Antibody Fv designs against UPF0235 protein DFH01_05225

An arginine on a basic loop marked the site on UPF0235 protein DFH01_05225, from Rhodospirillales, where both chains of the starting antibody met it. Every structure and outcome described here came from a model's prediction, not from an experiment.

Target sequence: MSAFRPLPDGVELRVKAQPKSRRPGIGGPSPDGAALRVAVTEAPEDGRANRAICAAVAEAVGVAPSAVTLTQGASGRLKTLRIAGDPARLSETLNRLLA

Starting design: VH: EVQLVESGGGLVQPGGSLRLSCAASGFLFRFFYMNWVRQAPGKGLEWVGEIRSKMDGGTTHYAESVKGRFTISRDDSKNSLYLQMNSLKTEDTAVYYCARLPWFGTRSSSNTNNGGPWGQGTTVTVSS VL: DIVMTQTPLSLSVTPGQPASISCKSSQSVLYNDEENYLNWVLQKPGQSPQRLIYEATYRDSGVPDRFSGSGSGTDFTLKISRVEAEDVGVYYCMQSLDDITFGQGTKLEIK

Predicted complex (target, then binder):
Amino acid sequence: MSAFRPLPDGVELRVKAQPKSRRPGIGGPSPDGAALRVAVTEAPEDGRANRAICAAVAEAVGVAPSAVTLTQGASGRLKTLRIAGDPARLSETLNRLLA
Amino acid sequence: EVQLVESGGGLVQPGGSLRLSCAASGFLFRFFYMNWVRQAPGKGLEWVGEIRSKMDGGTTHYAESVKGRFTISRDDSKNSLYLQMNSLKTEDTAVYYCARLPWFGTRSSSNTNNGGPWGQGTTVTVSS
Amino acid sequence: DIVMTQTPLSLSVTPGQPASISCKSSQSVLYNDEENYLNWVLQKPGQSPQRLIYEATYRDSGVPDRFSGSGSGTDFTLKISRVEAEDVGVYYCMQSLDDITFGQGTKLEIK
């Protein structure tokens, strides 16, 4: 199971979120390999963690913040993000982050 | 493959200074926290400290036993981690490991690295 | 600081027999009532440490299924169902919730 799949104009990425973390950052794959773990210091309330997660992913894959949108899972820890950009380059970067 | 290689160990007198280096390869070094862990002869593992990725603030955190004397830094352009050790004491005698420790429960994706990579260590001896 | 306390500090096991190591933390290492940031690390003689178990129960890549981890919160156990000669070394529990701290280590020897 992969954490992401390429799309014609980007990638779709599954994220397991860790809000209110004392150790924020981009983790590796979840235990089942189906999501990228992303931890943020922000609390989950008022969309703060969601915005921080999208920003962290944008920085990690080298795209503008506006290129990353939350498409599913606004209120849960398992989230789906849409990342606009070159699918081959984004996939290469994500493979290296999940290594 | 993921590799970490420490260097810079040696013999130094109490009160002296030494700088350790760790060369990293095989992963996106700039996105990972990096750690120093030491092991005195015949003793257990002791965490020395960490430096966080720049995107997460680049902050450093230290064990109480080394605060004020040791400084961790990184150069992401060279995939390198450093430990500057000042005011060395005989108690600092140890093998020093560079490690990409999991900062939360994240499995290694590589079958060649159990629990993330650890270097092979570099030996620091602080003795008169 | 979260203090990790291991028992026993040493054990000697006949090959093929089970072994069990306990680790207790001074504070809960359970994040959000979901994940325990508790790791088990093995250092074989003359080698660098290697992680065996993460999140208290998940075996890392290449770790034999005779190793199992259990527990939650503050109380954790590593079990080896049948000890083999290659299992000798020092086993550490390590928390990664708030900074990093190691237990004292448990030396496993073959009788």
């Amino acid at each position: 199971m992969s954490a992401f799949r390429p799309l014609p104009d980007g990638v779709e990425l599954r994220v397991k979120a860790q809000p209110k973390s004392r150790r924020p950052g981009i983790g590796g794959p979840s235990p089942d390999g189906a999501a990228l773990r992303v931890a943020v210091t922000e609390a989950p309330e008022d969309g703060r963690a969601n915005r921080a997660i999208c920003a962290a992913v944008a920085e990690a894959v080298g795209v503008a913040p506006s290129a990353v949108t939350l498409t599913q899972g606004a209120s849960g820890r398992l989230k789906t993000l849409r990342i606009a950009g070159d699918p081959a380059r984004l996939s290469e970067t994500l493979n290296r982050l999940l290594a | 493959e993921v590799q970490l290689v420490e260097s810079g160990g040696g013999l130094v007198q109490p009160g002296g200074s030494l700088r350790l280096s760790c060369a990293a390869s095989g992963f996106l070094f700039r996105f990972f926290y990096m750690n120093w862990v030491r092991q005195a002869p015949g003793k257990g593992l002791e965490w020395v400290g960490e430096i966080r990725s720049k995107m997460d603030g680049g902050t450093t955190h230290y064990a109480e036993s080394v605060k004020g004397r040791f400084t961790i830094s990184r150069d992401d352009s060279k995939n390198s981690l450093y430990l500057q050790m000042n005011s060395l004491k005989t108690e600092d005698t140890a093998v020093y490991y560079c490690a990409r420790l999991p900062w939360f429960g994240t499995r290694s994706s590589s079958n060649t690295n159990n629990g993330g990579p650890w270097g092979q260590g570099t030996t620091v001896t602080v003795s008169s | 600081d979260i203090v990790m306390t291991q028992t026993p500090l040493s054990l000697s096991v006949t090959p093929g027999q089970p072994a069990s190591i306990s680790c207790k933390s001074s504070q809960s290492v359970l994040y959000n009532d979901e994940e325990n940031y508790l790791n088990w690390v093995l250092q074989k003689p003359g080698q660098s440490p290697q992680r065996l178990i993460y999140e208290a129960t998940y075996r890392d890549s290449g770790v034999p299924d005779r190793f199992s981890g259990s527990g939650s919160g503050t109380d954790f156990t590593l079990k080896i169902s049948r000890v083999e000669a290659e299992d000798v070394g020092v086993y550490y529990c390590m928390q990664s919730l708030d900074d990093i701290t190691f237990g004292q280590g448990t030396k496993l020897e073959i009788k």

Binder residues carry H: (heavy) or L: (light), target residues have no prefix, and numbering is sequential along each chain. That arginine, Arg23, formed a salt bridge with H:Glu50 and lay against H:Tyr33 and H:Trp103. CDR-H1 covered the helical residues Ala60, Arg96 and Leu97, while acidic side chains in CDR-L1 paired with Lys16 and Arg77. Each round made swaps in the template, meaning the best design up to that point.

Round 1. With H:D56N, H:W103Y and L:Y37F, the predicted interaction with the target suffered. In CDR-H3, H:Trp103 had spanned Arg23 through Gly27, whereas the smaller tyrosine reached only Arg23. L:Phe37 lacked the hydroxyl for a hydrogen bond to Gln18, and H:Asn56 stayed against Pro24. Either loss could have contributed, and the template stood.

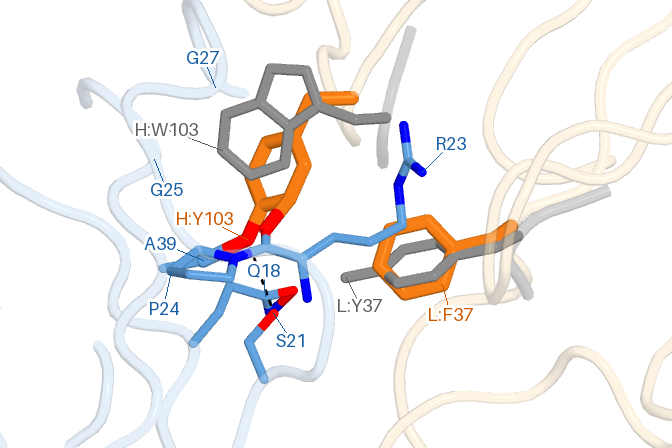
H:W103Y and L:Y37F near Gln18, Arg23 and Pro24, with old side chains in gray, new ones in orange and target residues in blue. Throughout, dashed lines are the polar contacts of just the one model drawn; the discussion ignores those that don't recur across predictions.

Round 2. Model output for H:L28M, H:M55R and H:D56N showed improved binding. In CDR-H2, H:Arg55 gave up methionine's contact with Ile26 but formed a salt bridge with Glu59, and H:Asn56 added a hydrogen bond to the Pro24 backbone. H:Met28 reached Thr93 as well as Arg96 and Leu97, and H:Val2 met Ala99. The new polar pairings plausibly helped, though no swap was isolated. All three entered the template.

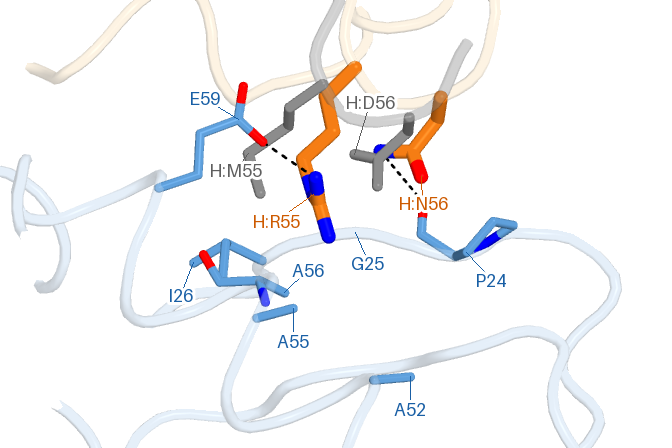
H:M55R and H:D56N beside Pro24, Ile26, Ala56 and Glu59.

Round 3. Put simply, H:M28E, H:F104L and L:Y31T were predicted to leave the binder sticking about as before. H:Glu28 lost Thr93 but gained a salt bridge to Arg96. H:Leu104 surrendered phenylalanine's packing against Arg37 and Ala39, and L:Thr31 lost the hydrogen bond to the Pro19 backbone and only grazed Gln18. Gains and losses may have cancelled, and nothing was kept.

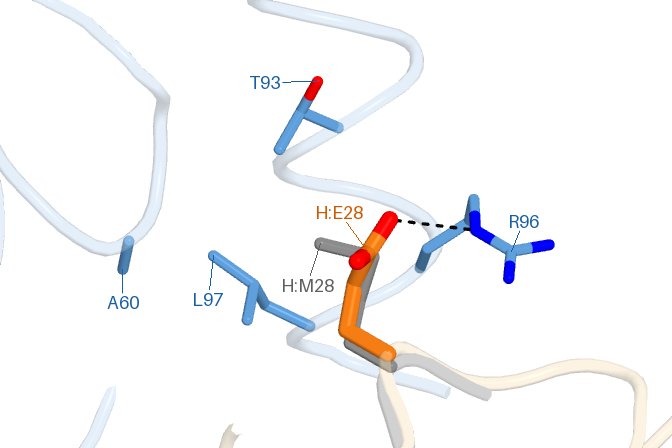
H:M28E beside Thr93, Arg96 and Leu97.

Round 4. The binder with L:Y31H was computed to be a hit comparable to the template. In CDR-L1, histidine rested against Gln18 as tyrosine had, and hydrogen-bonded to the backbone of Lys20 instead of Pro19. One polar ring apparently stood in for another. The template retained tyrosine.

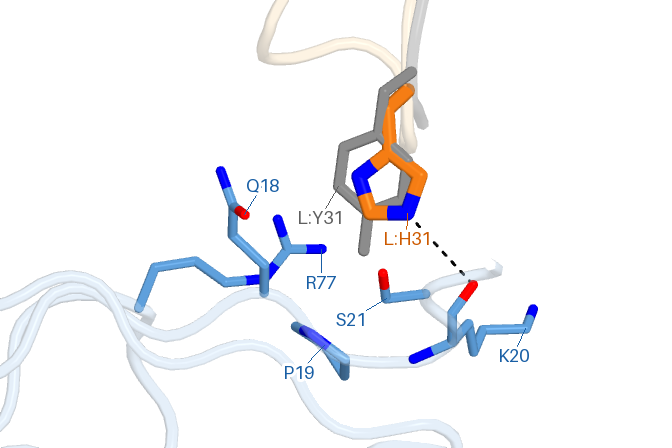
L:Y31H beside Gln18, Pro19 and Lys20.

Round 5. Were the binder to take on H:R52L, H:W103Y and L:E35D, the expected result would be a large loss of binding. Leucine could not replace the hydrogen bond from H:Arg52 to the Arg22 backbone, and H:Tyr103 came away from Arg23, Gly25 and Ile26. The shorter L:Asp35 still paired with Lys16 and Arg77 but no longer with Arg37. The causes could not be separated, and the swaps were dropped.

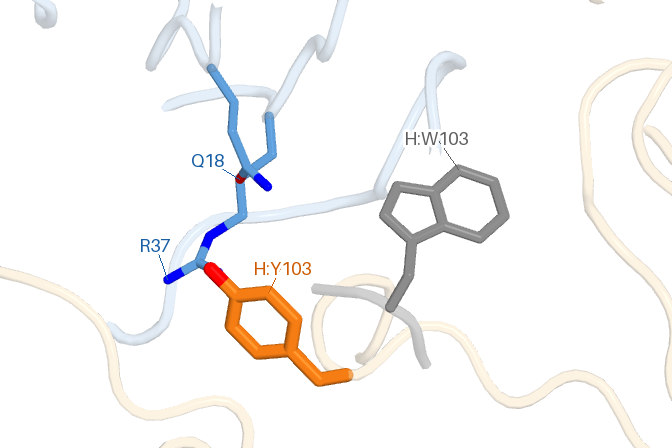
H:W103Y near Gln18 and Arg37, with the old binder laid onto the new pose.

Round 6. H:G105Q was logged, and predicted affinity was maintained. The glycine backbone in CDR-H3 had hydrogen-bonded to Arg37, while glutamine merely brushed Pro29. That bond seemed dispensable, or was offset by new packing of L:Tyr31 against Ser21 and Arg22. The template was unchanged.

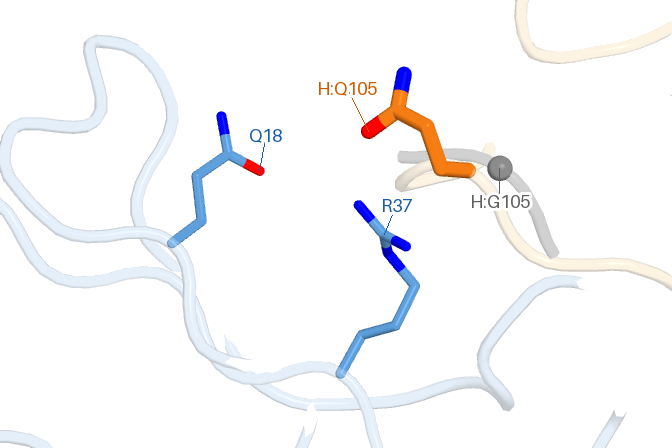
H:G105Q near Gln18 and Arg37.

Round 7. The modelled interaction between the target and the H:R100V variant suffered. H:Arg100 in CDR-H3 had hydrogen-bonded to the backbone of Ala99, the last residue of the target sequence. Valine made no lasting contact, and H:Val2 also left Ala99. The position probably needed arginine's reach and donor groups, and arginine stayed.

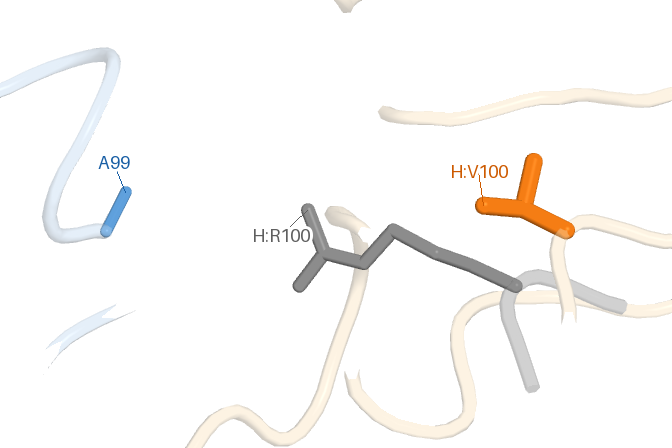
H:R100V near Ala99.

Round 8. For H:R30Y, the model returned impaired binding. H:Arg30 in CDR-H1 had only skimmed Ala60, and tyrosine found no stable partner, so direct contacts explained little. Both H:Val2 and H:Arg100 lost hold of Ala99, suggesting an indirect effect. The swap was discarded.

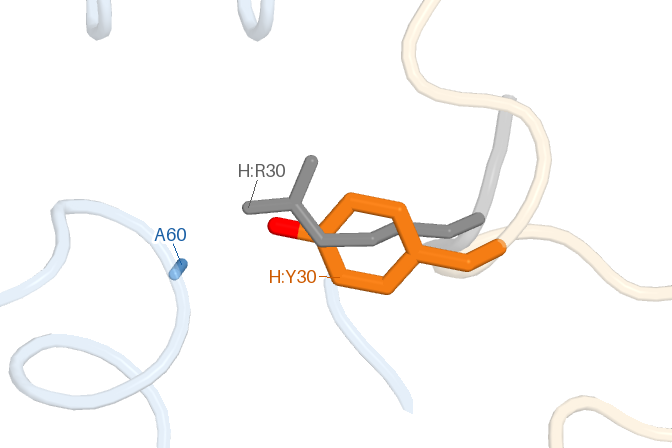
H:R30Y near Ala60.

Round 9. In short, H:F27W, H:F31Y and H:W103R were predicted to make the binder stick far less tightly. H:Trp27 remained marginal, and H:Tyr31 kept Ala60 and Leu97 while hydrogen-bonding to the Glu59 backbone. H:Arg103 bonded to the Arg23 backbone but lost Gly25 and Ile26. Trading a broad ring for a positive charge beside a basic loop was a plausible but unisolated cause. None was carried forward.

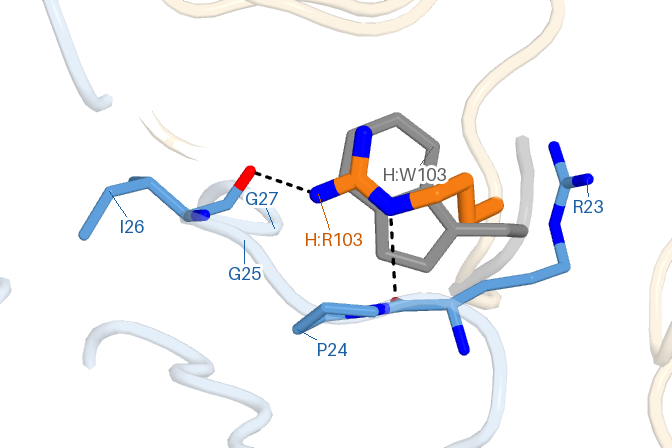
H:W103R beside Arg23, Gly25 and Ile26.

Round 10. The binder with H:Y33W was a far weaker predicted hit than the template. H:Tyr33 in CDR-H1 had lain against Arg23 and hydrogen-bonded to the Pro24 backbone. Tryptophan touched both residues without making that bond, and H:Arg52 lost its own bond to Arg22. The bulkier ring, lacking a hydroxyl, seemed to fit this loop poorly. Tyrosine stayed.

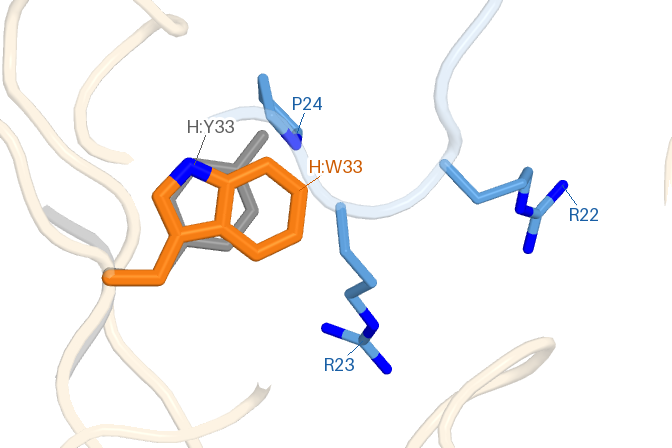
H:Y33W beside Arg22, Arg23 and Pro24, with the old binder laid onto the new pose.

Round 11. Were the binder to adopt H:M28A, the predicted result would be a large improvement in binding. Alanine gave up Thr93, kept Arg96 and Leu97, and formed a backbone-to-backbone hydrogen bond with Arg96. The H:Phe27 backbone also bonded to Arg96 and H:Phe32 met Ile26, although L:Asp98 lost its salt bridge to Arg22. The small side chain probably let CDR-H1 settle closer to the helix. This design became the template.

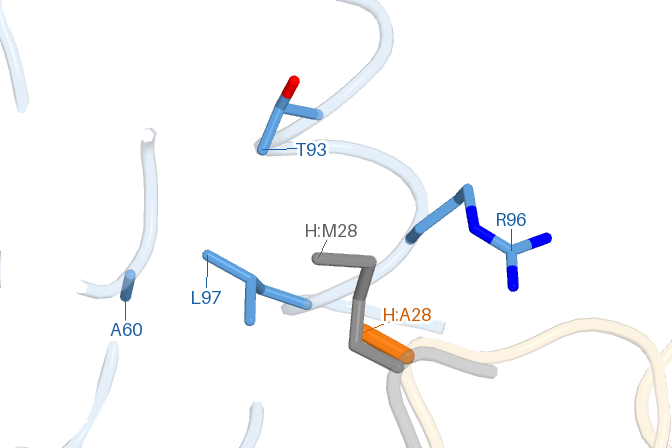
H:M28A beside Thr93, Arg96 and Leu97.

Round 12. H:Y33W, H:W103Y and L:N32D were logged, and computed affinity worsened sharply. In the template, H:Tyr33 held Arg23 and Pro24, H:Trp103 now only grazed Gly27, and L:Asn32 had no regular partner. The variant could not be placed reliably on the target, so its contacts offered no explanation. Round 10 made H:Y33W a suspect, and the template stood.

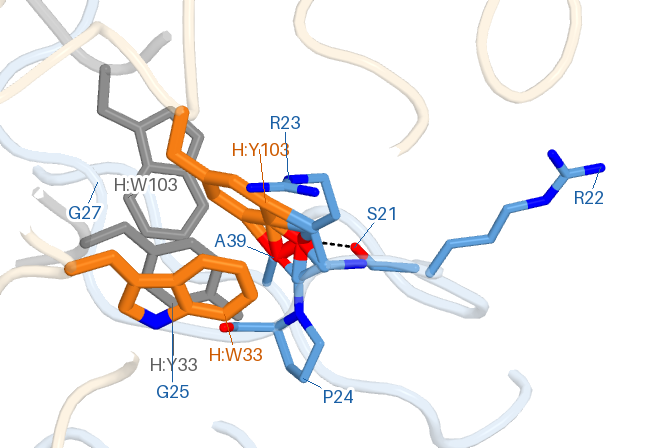
H:W103Y and H:Y33W near Arg22, Arg23, Pro24 and Gly27.

Round 13. With H:Y33W alone on this template, the predicted interaction suffered greatly. Tryptophan lay against Arg22, Arg23 and Pro24, and L:Tyr37 gained contacts on the same loop. Yet the hydrogen bonds from H:33 to Pro24 and from H:Arg52 to Arg22 vanished again. Extra packing apparently could not replace them, and the swap was dropped.

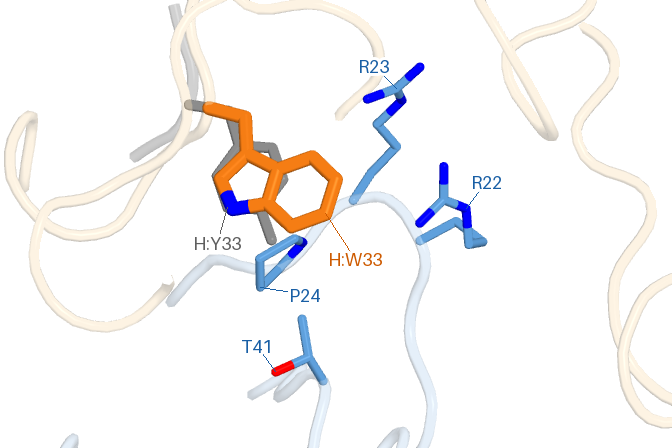
H:Y33W against Arg22, Arg23 and Pro24, with the old binder superposed on the new pose.

Round 14. Model output for H:R52Q, H:W103L and L:E35T indicated severely impaired binding. H:Gln52 lost the bond to the Arg22 backbone, and neutral L:Thr35 lost the salt bridge to Arg77. H:Leu103 touched Arg23 and Gly25 where tryptophan had made little contact, so the polar losses looked the likelier cause, though neither was tested alone. Nothing was kept.

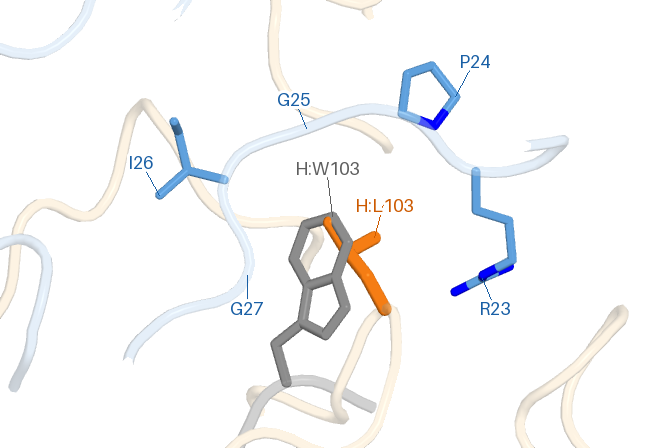
H:W103L beside Arg23, Gly25 and Gly27, with the old binder laid onto the new pose.

Round 15. Put simply, H:F27D, H:F32I and L:Y31D made the modelled binder stick far less tightly. H:Asp27 gained a salt bridge to Arg96, but the pose shifted and H:Ala28 lost its hold on that residue. H:Ile32 abandoned phenylalanine's packing along Ile26, Gly27 and Gly28, while L:Asp31 bonded to Gln18 but left Pro19 and Lys20. An unseated CDR-H1 may have outweighed the new charge pair. The template stood.

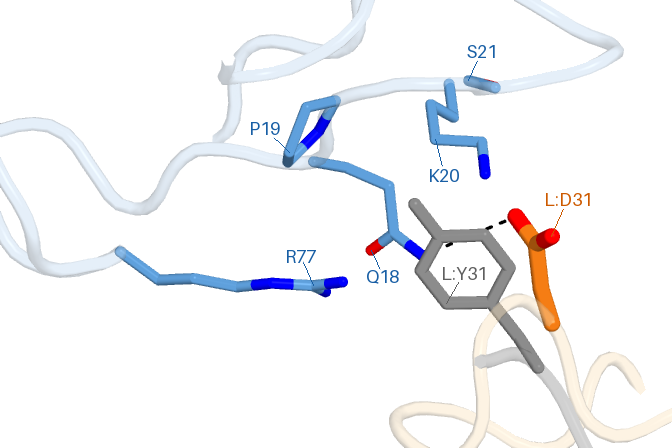
L:Y31D beside Gln18, Pro19 and Lys20.

The best design overall came from round 11. It differed from the start by H:L28A, H:M55R and H:D56N, and was predicted to bind far better, through a confidently modelled interface.

Final design: VH: EVQLVESGGGLVQPGGSLRLSCAASGFAFRFFYMNWVRQAPGKGLEWVGEIRSKRNGGTTHYAESVKGRFTISRDDSKNSLYLQMNSLKTEDTAVYYCARLPWFGTRSSSNTNNGGPWGQGTTVTVSS VL: DIVMTQTPLSLSVTPGQPASISCKSSQSVLYNDEENYLNWVLQKPGQSPQRLIYEATYRDSGVPDRFSGSGSGTDFTLKISRVEAEDVGVYYCMQSLDDITFGQGTKLEIK

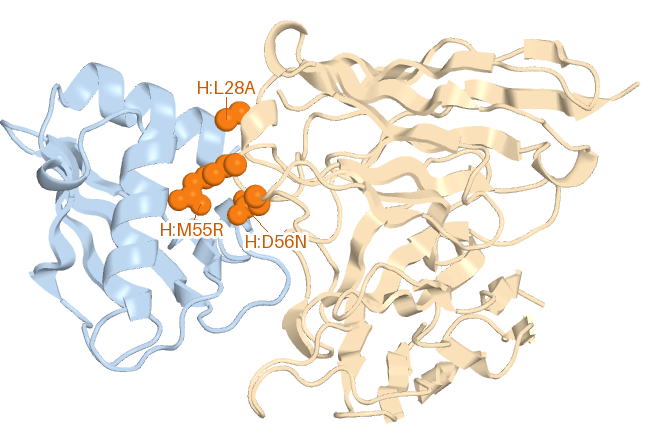
The whole final complex, with the target in pale blue, the binder in pale orange and side chains that differ from the start as orange spheres.

On the helical side of the site, the predictions favored a small residue at H:28, with CDR-H1 backbone bonds to Arg96. Phenylalanines at H:31 and H:32 together covered Ile26, Ala60 and Leu97, and a long hydrogen-bond donor at H:100 reached Ala99. Around Arg23, they favored tyrosine at H:33, accompanied by acidic H:Glu50 and the donor H:Arg52. H:Arg55 facing Glu59 and H:Asn56 facing Pro24 were supported only as part of a combined change. The light chain supplied acids at L:34 and L:35 for Arg77, a hydroxyl at L:37 for Gln18, and a polar ring at L:31, where tyrosine or histidine served.

The predictions argued most clearly against tryptophan at H:33, and also against valine at H:100 and tyrosine at H:30. Every design replacing H:Trp103 or H:Arg52 fared worse too, always alongside other swaps, so keeping both was the cautious reading.